The target is a lysozyme inhibitor LprI N-terminal domain-containing protein from Cognatiyoonia koreensis, possibly a single domain of it: MCSMRILLFVFLTAANPCFADLSSPEAQLRTFANCAGRLTAQLEFEWLMLDGNSAATQEQRQQIVDILNSMIPDGRGREVLAWRTDARAAQRGLLERAQFASDNTDAAWAKKAAARYLASCTAFLLS

The starting binder is a nanobody, numbered sequentially along its chain: QVQLVESGGGVVQTGDSLMLSCTVSGHTFDAALMGWFRQTPRKQREFVAAIIMSWDIKIYGNSVKGRFTVSRDNAKNMVYLRMNSLKPEDTAVYFCAVKLPRQLSFKKPSKYNYWGQGTQVTVSS

A model of the two together, with the target as the first chain:
């Protein structure tokens, strides 16, 4: 996925899902919507599958959602919700493959991919 | 070490535009946020708008989206708030604020490290 984006001729402002694209207001909106969805999937997975409180993930998700909601232009809420929903499904798919795939190579790849997407999102929040 | 001075406030009529400026002196390191709050008597300070400095991301309170624009001039160490389509509800003292890096909690005034003295904006009907 990430390596295929490097091969495209559209180098200006082109988004790579592994790297946050913040080059324009539209790219910023898409990036934060994607991150809101992926952090939601992470939180839900931790709550379902892990023993322990997911307080850190909940705080990270809340900060991203707050920023996103403060960016959304009037009239675009339904579109942004669709982007969040798609990103949530994509991340949940990776998390499920990481946990349940019978092919160890596929599971390891999915685990690494899920972690890379989340790291790109949480980088905004660390100082 | 960081000083903030607001200017540009005044009395205007409903529908008018006004631009506020904030001069930031002594600032030579990465702030996480530079932005604007406002306060009316008997109410807590309300978040208006800010710039997430690392990526030039502009964020707005719900009551001002589409009407206000936040911007900056790094060469002059200035932050601006352009206020269009002003309403009587926008009457307040406007404060410039700077938040140093720790986290991107932007709505709570208690998270901001430096504040200006404020400039009054009055919008008559």
């Amino acid at each position: 996925m990430c390596s295929m984006r490097i091969l495209l001729f559209v180098f200006l402002t082109a988004a790579n899902p592994c790297f946050a694209d913040l080059s324009s207001p539209e790219a910023q909106l898409r990036t934060f919507a994607n991150c809101a969805g992926r952090l939601t999937a992470q939180l839900e997975f931790e709550w379902l599958m892990l023993d322990g409180n997911s307080a850190a993930t909940q705080e990270q998700r809340q900060q991203i959602v707050d920023i996103l909601n403060s960016m959304i232009p009037d009239g675009r809420g339904r579109e942004v919700l669709a982007w969040r929903t798609d990103a949530r499904a994509a991340q949940r798919g990776l998390l499920e493959r990481a946990q349940f795939a019978s092919d160890n190579t596929d599971a390891a790849w999915a685990k690494k991919a899920a972690a890379r997407y989340l790291a790109s999102c949480t980088a905004f929040l660390l100082s | 070490q960081v000083q903030l001075v607001e200017s540009g406030g005044g009395v205007v009529q409903t529908g008018d535009s006004l631009m506020l400026s904030c001069t930031v002196s002594g600032h030579t390191f990465d702030a996480a946020l530079m932005g604007w709050f406002r306060q009316t008597p008997r109410k807590q300070r309300e978040f208006v708008a800010a710039i997430i400095m690392s990526w030039d991301i502009k964020i707005y309170g719900n009551s001002v989206k589409g009407r206000f624009t936040v911007s900056r001039d790094n060469a002059k160490n200035m932050v601006y708030l352009r206020m269009n389509s002003l309403k009587p509800e926008d009457t307040a003292v406007y404060f410039c604020a700077v938040k140093l890096p720790r986290q991107l909690s932007f709505k709570k005034p208690s998270k901001y490290n430096y504040w200006g003295q404020g400039t009054q904006v009055t919008v008559s009907s």

The site combines a hydrophobic patch (L22, F32, I67, M71, F124), a polar helical stretch from E59 to S70, and the chain's end at S127. From the binder's CDR2, W55 rests on target L22 and F124, I57 on L22, Q28, F32 and M71, I52 on I67, and I59 on S70. Its CDR3 covers target I67 with L104 and F106, while framework Y60 and K65 hydrogen-bond to the target backbone around S70. All structures and outcomes here come from prediction, not measurement.

The first step changes I to R at position 57, P to R at 101 and L to D at 104, and is predicted to destabilize the complex severely. No reliable pose emerges. Binder I57 and L104 both lay against hydrophobic target side chains, where charges are probably costly to bury, while P101 only grazed S127. The starting design remains the incumbent, the best so far.

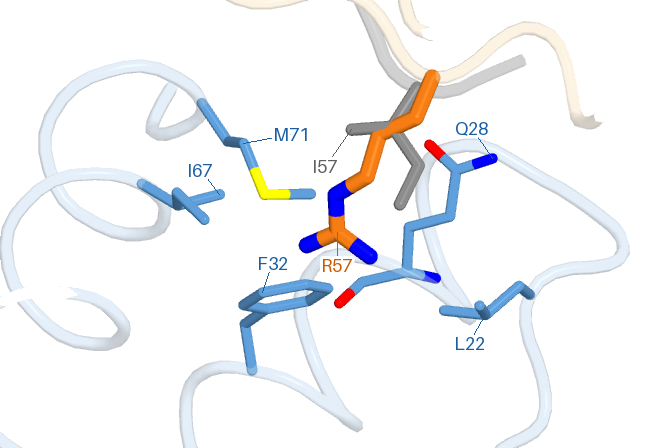
I to R at position 57, overlaid on the earlier pose near target L22, F32 and M71, with the old side chain gray, the new orange and the target blue. Here and below, any dashes link polar atoms that lie close in one sampled model; only those that persist from model to model count as bonds in the text.

Changing A to N at position 32 and S to R at 105 improves predicted binding. Binder S105 hardly reached the target's Q63, but the longer arginine lies along it and forms a salt bridge with E59. That pairing is the likelier cause, since binder position 32 has no stable contact before or after. Both changes are kept.

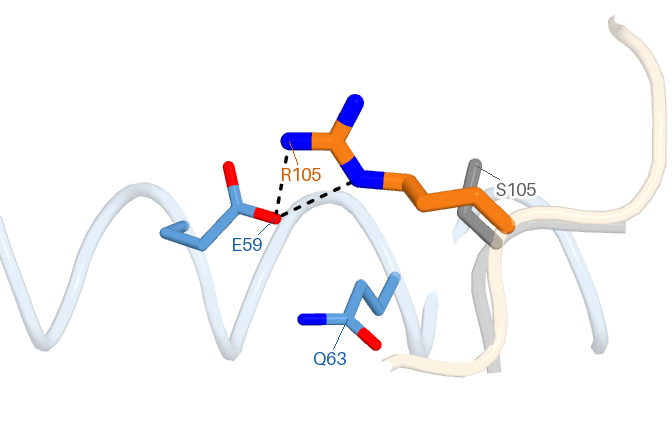
S to R at position 105, with target E59 and Q63.

With R to K at position 102, Q to G at 103 and K to L at 107, the design is predicted to bind much more tightly. All three positions touch the target only lightly, before and after. Nearby, binder L104 gains packing on target L125 and R105 on Q62, although I57 loses M71. Glycine's flexibility may let CDR3 settle closer, but the changes are not tested separately. This becomes the incumbent.

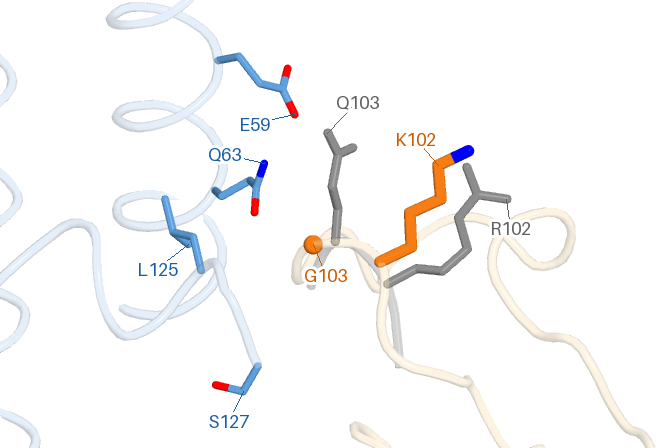
Q to G at position 103 and R to K at 102, with target E59, Q63, L125 and S127.

The next step, I to Y at position 57 and L to W at 104, is expected to reduce affinity sharply. It yields no dependable pose and is discarded. Binder I57 sat against target L22, Q28 and F32, and L104 against I67 and L125, so one or both spaces may be too tight for a large ring.

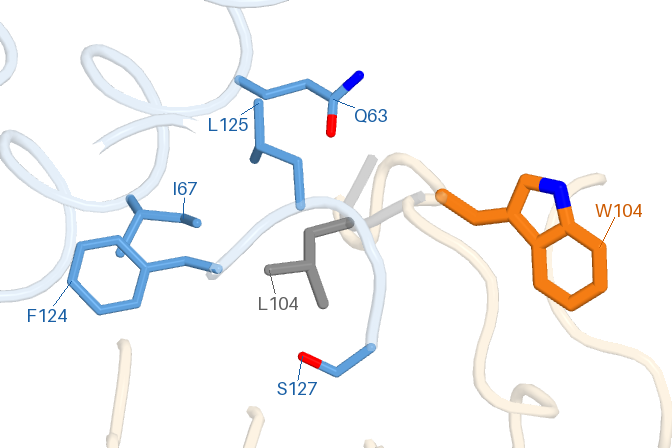
L to W at position 104, overlaid on the earlier pose near target Q63, I67 and L125.

For W to L at position 55, D to N at 56 and P to A at 101, the predicted effect is negative. Binder W55 packed on target L22 and F124 and made a backbone hydrogen bond to Q28, whereas leucine here retains only F124. Position 56 still brushes Q28, and 101 loses its faint touch on S127. The thinner coverage may explain the result, and the incumbent stands.

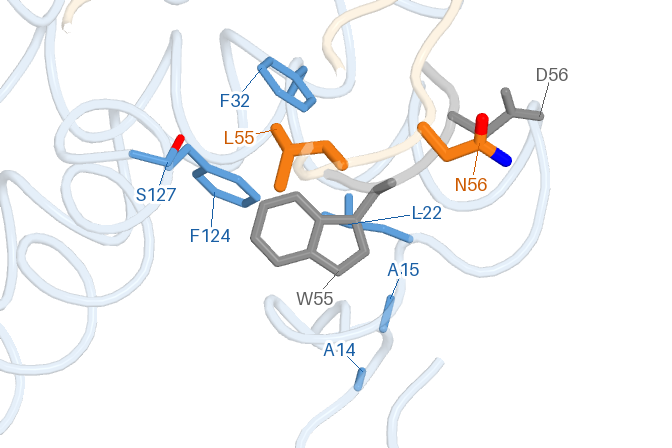
W to L at position 55 and D to N at 56, with target L22, F32 and F124.

Pairing S to R at position 54 with W to L at 55 is predicted to stabilize the complex. Binder S54 merely skimmed target S127, while arginine hydrogen-bonds to the backbone of A123, F124 and L126. Exposed carbonyls at a helix end suit such a positively charged donor.

This time binder L55 reaches both L22 and F124, the backbone bond to Q28 passes to D56, and I57 regains M71, though N32 loses a bond to the target's S127 backbone. Since L55 also appeared in the previous step, R54 is the more plausible source of the gain. Both changes join the incumbent.

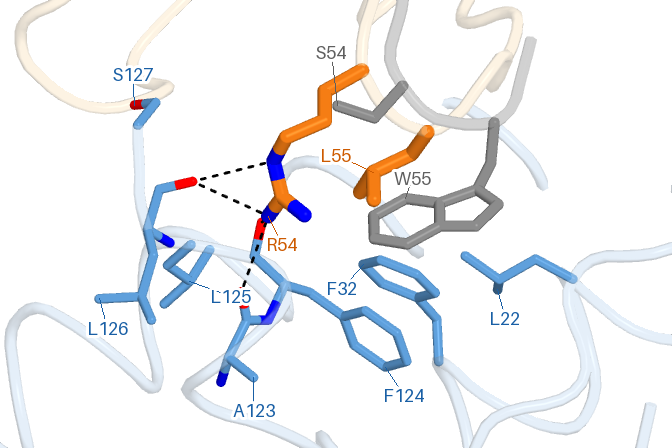
W to L at position 55 and S to R at 54, with target L22, A123, F124 and L126.

After I to V at position 57, P to A at 101 and F to H at 106, predicted binding is essentially unchanged. Valine keeps target Q28 and M71 but loses F32, and alanine no longer touches S127. Histidine packs on D66 and I67 as phenylalanine did, and hydrogen-bonds to S70 instead of packing on it. Binder K65 adds contact with I72. Gains and losses may cancel, and the incumbent stays.

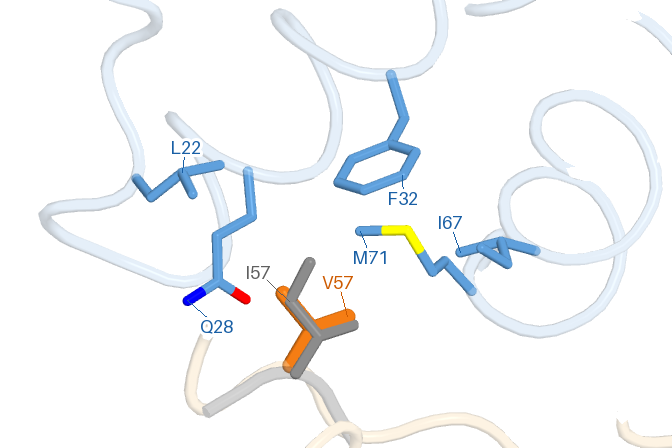
I to V at position 57, with target Q28, F32 and M71.

The predicted effect of I to V at position 57, K to L at 58 and S to E at 110 is about neutral. Valine again gives up target F32, apparently at little cost. Binder position 58 only grazes M71 with either side chain, and 110 makes no lasting contact. Nothing is carried forward.

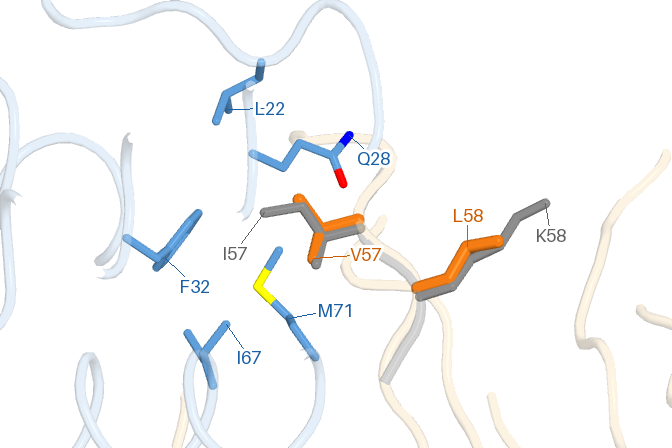
I to V at position 57 and K to L at 58, with target Q28, F32 and M71.

A variant with N to S at position 32, R to P at 54 and I to A at 57 is predicted to bind far more weakly. It adopts a different pose. Binder position 32 loses the hydrogen bond that N32 makes to target S127 in the incumbent. Proline cannot donate arginine's bonds to the helix end and lies on target P25 instead, while alanine holds only M71. Losing these anchors together probably unseats the binder, and the variant is dropped.

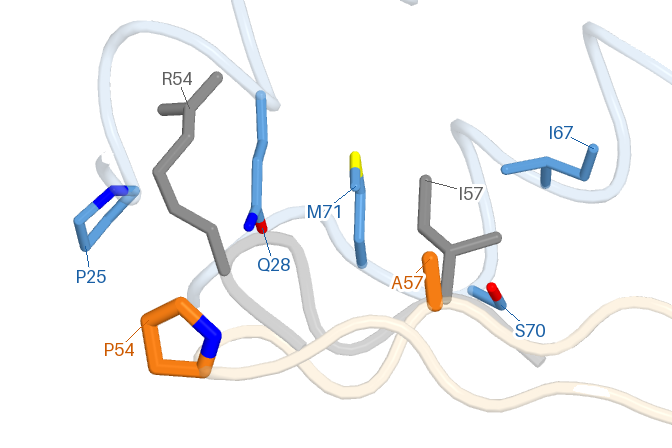
I to A at position 57 and R to P at 54, with the old binder overlaid on the new pose near target P25, Q28 and M71.

Changing D to N at position 56 and I to V at 57 leaves predicted binding about level, so the incumbent holds. Binder position 56 bonds to target Q28 through backbone, which may be why its charge matters little. Valine now packs on Q28 alone, without F32 or M71.

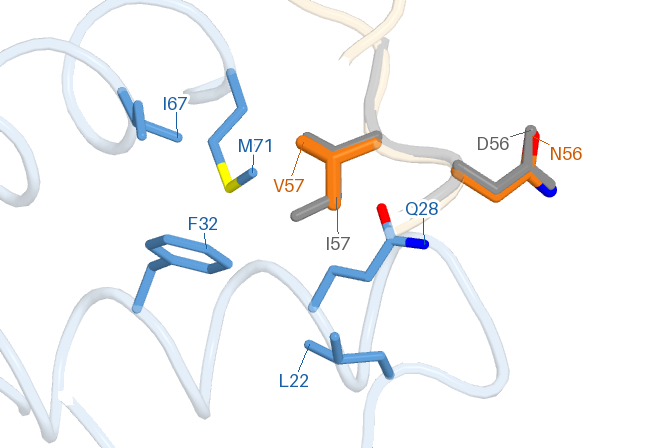
I to V at position 57 and D to N at 56, with target Q28, F32 and M71.

Together, K to R at position 99 and F to H at 106 are predicted to destabilize the complex greatly. No trustworthy pose is found, and both are rejected. Binder F106 covered target D66, I67 and S70, but histidine was tolerated there earlier, so suspicion falls on R99 or the combination. K99 has no steady target contact, and any role in supporting CDR3 is conjecture.

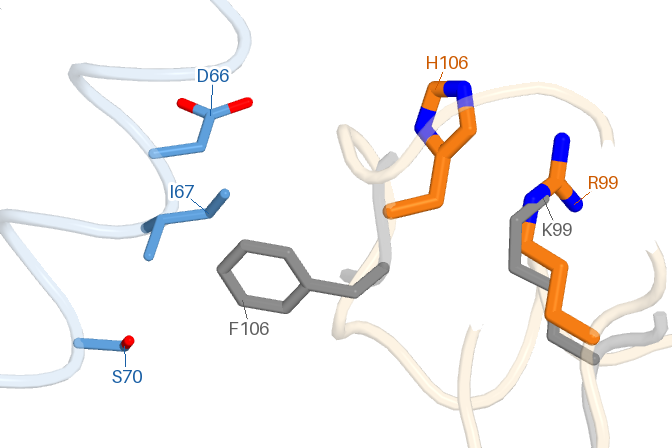
F to H at position 106 and K to R at 99, with target D66, I67 and S70.

With F to S at position 29 and I to V at 57, expected affinity hardly moves. Binder position 29 stays off the interface, and valine keeps target Q28 and M71 while losing F32. The incumbent is retained.

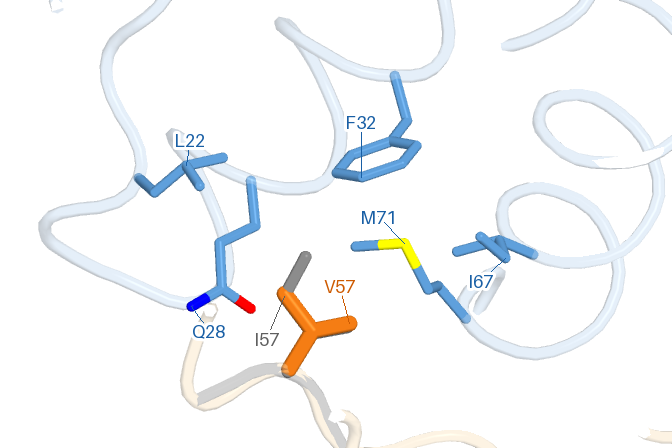
I to V at position 57, with target Q28, F32 and M71.

Combining F to S at position 29, D to N at 56 and I to V at 57 also leaves predicted binding much the same. Binder S29 makes no stable contact, N56 preserves the backbone bond to target Q28, and V57 rests only on Q28. Changes tolerated in pairs are tolerated together, but none is adopted.

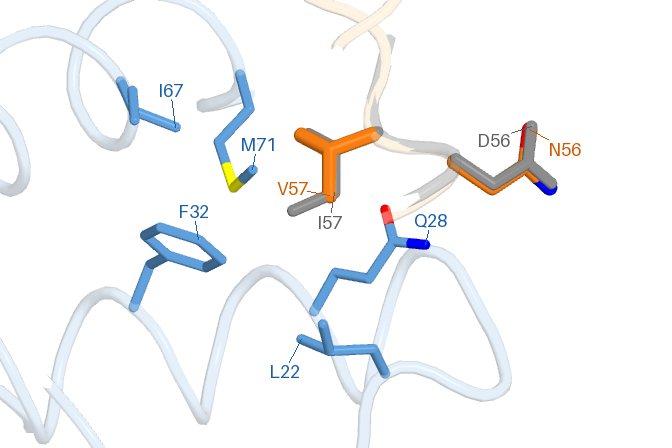
I to V at position 57 and D to N at 56, with target Q28, F32 and M71.

Introducing K to W at position 58 and R to Y at 105 has a strongly negative predicted effect. The variant has no credible pose and is set aside. In the incumbent, R105 forms salt bridges with target E59 and D66 and lies along Q62 and Q63. Tyrosine cannot supply that charge, although a bulky tryptophan where K58 just touched target M71 could also be responsible.

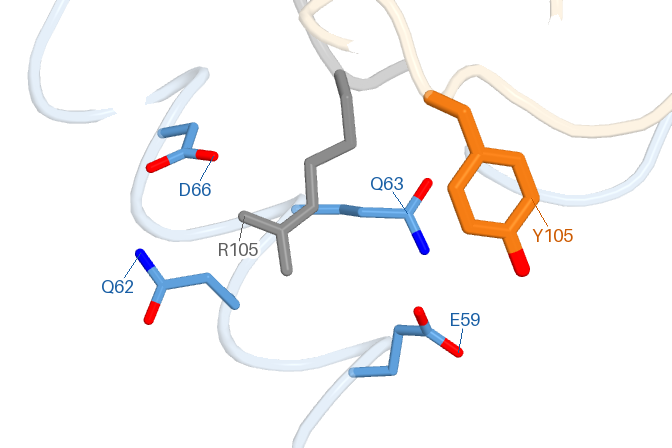
R to Y at position 105, with target E59, Q62, Q63 and D66.

Changing A to I at position 31, I to V at 57 and K to D at 111 is expected to reduce affinity. Valine loses target F32 as it did in neutral steps, binder L107 gains packing on D66, and binder positions 31 and 111 have no steady contact either way. The contacts do not explain the decline, and the incumbent remains.

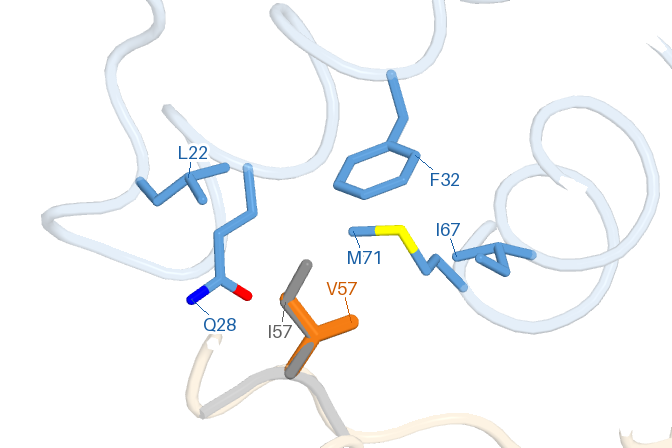
I to V at position 57, with target Q28, F32 and M71.

For D to N at position 56, I to V at 57 and K to L at 58, predicted binding is practically unchanged. Binder N56 maintains the backbone bond to target Q28, V57 packs only on Q28, and L58 brushes S70 and M71. These conservative or peripheral changes do not displace the incumbent.

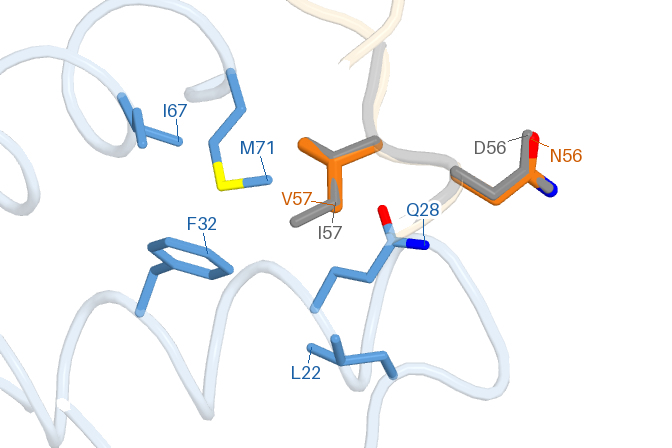
I to V at position 57 and D to N at 56, with target Q28, F32 and M71.

The best design is therefore the incumbent from the sixth step, carrying N32, R54, L55, K102, G103, R105 and L107. It has a confidently modelled interface and is predicted to bind much more tightly than the start.

Its sequence is: QVQLVESGGGVVQTGDSLMLSCTVSGHTFDANLMGWFRQTPRKQREFVAAIIMRLDIKIYGNSVKGRFTVSRDNAKNMVYLRMNSLKPEDTAVYFCAVKLPKGLRFLKPSKYNYWGQGTQVTVSS

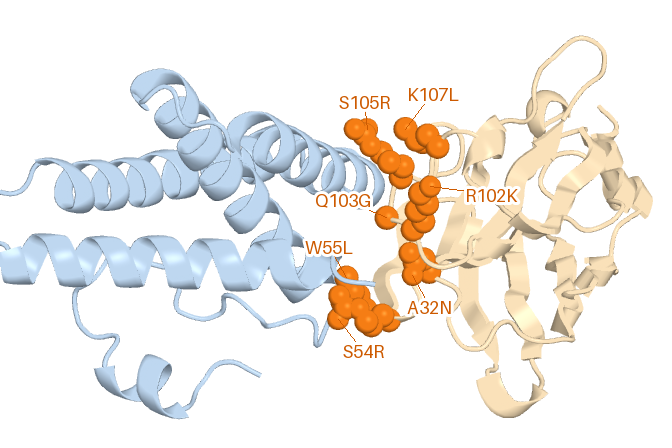
The whole final complex, target pale blue and binder pale orange, with side chains that differ from the start as orange spheres.

Against this target, the predictions favor a hydrophobic center flanked by arginines. Binder position 54 suits a long donor reaching the backbone of target A123, F124 and L126, and 105 suits a positive charge facing E59 and D66. Between them, aliphatic side chains fit well: leucine at 55 on target L22 and F124, isoleucine or valine at 57 beside Q28, and leucine at 104 on I67 and L125. Position 106 takes phenylalanine over D66, I67 and S70, with histidine tolerated in only one combination. The K102, G103 and L107 set is worth keeping whole, along with the unvaried I52, I59, Y60 and K65.

The predictions disfavor charges or large rings at binder positions 57 and 104, removal of either flanking arginine, and arginine at 99. Each of these appears only alongside other changes, so the individual blame remains an inference.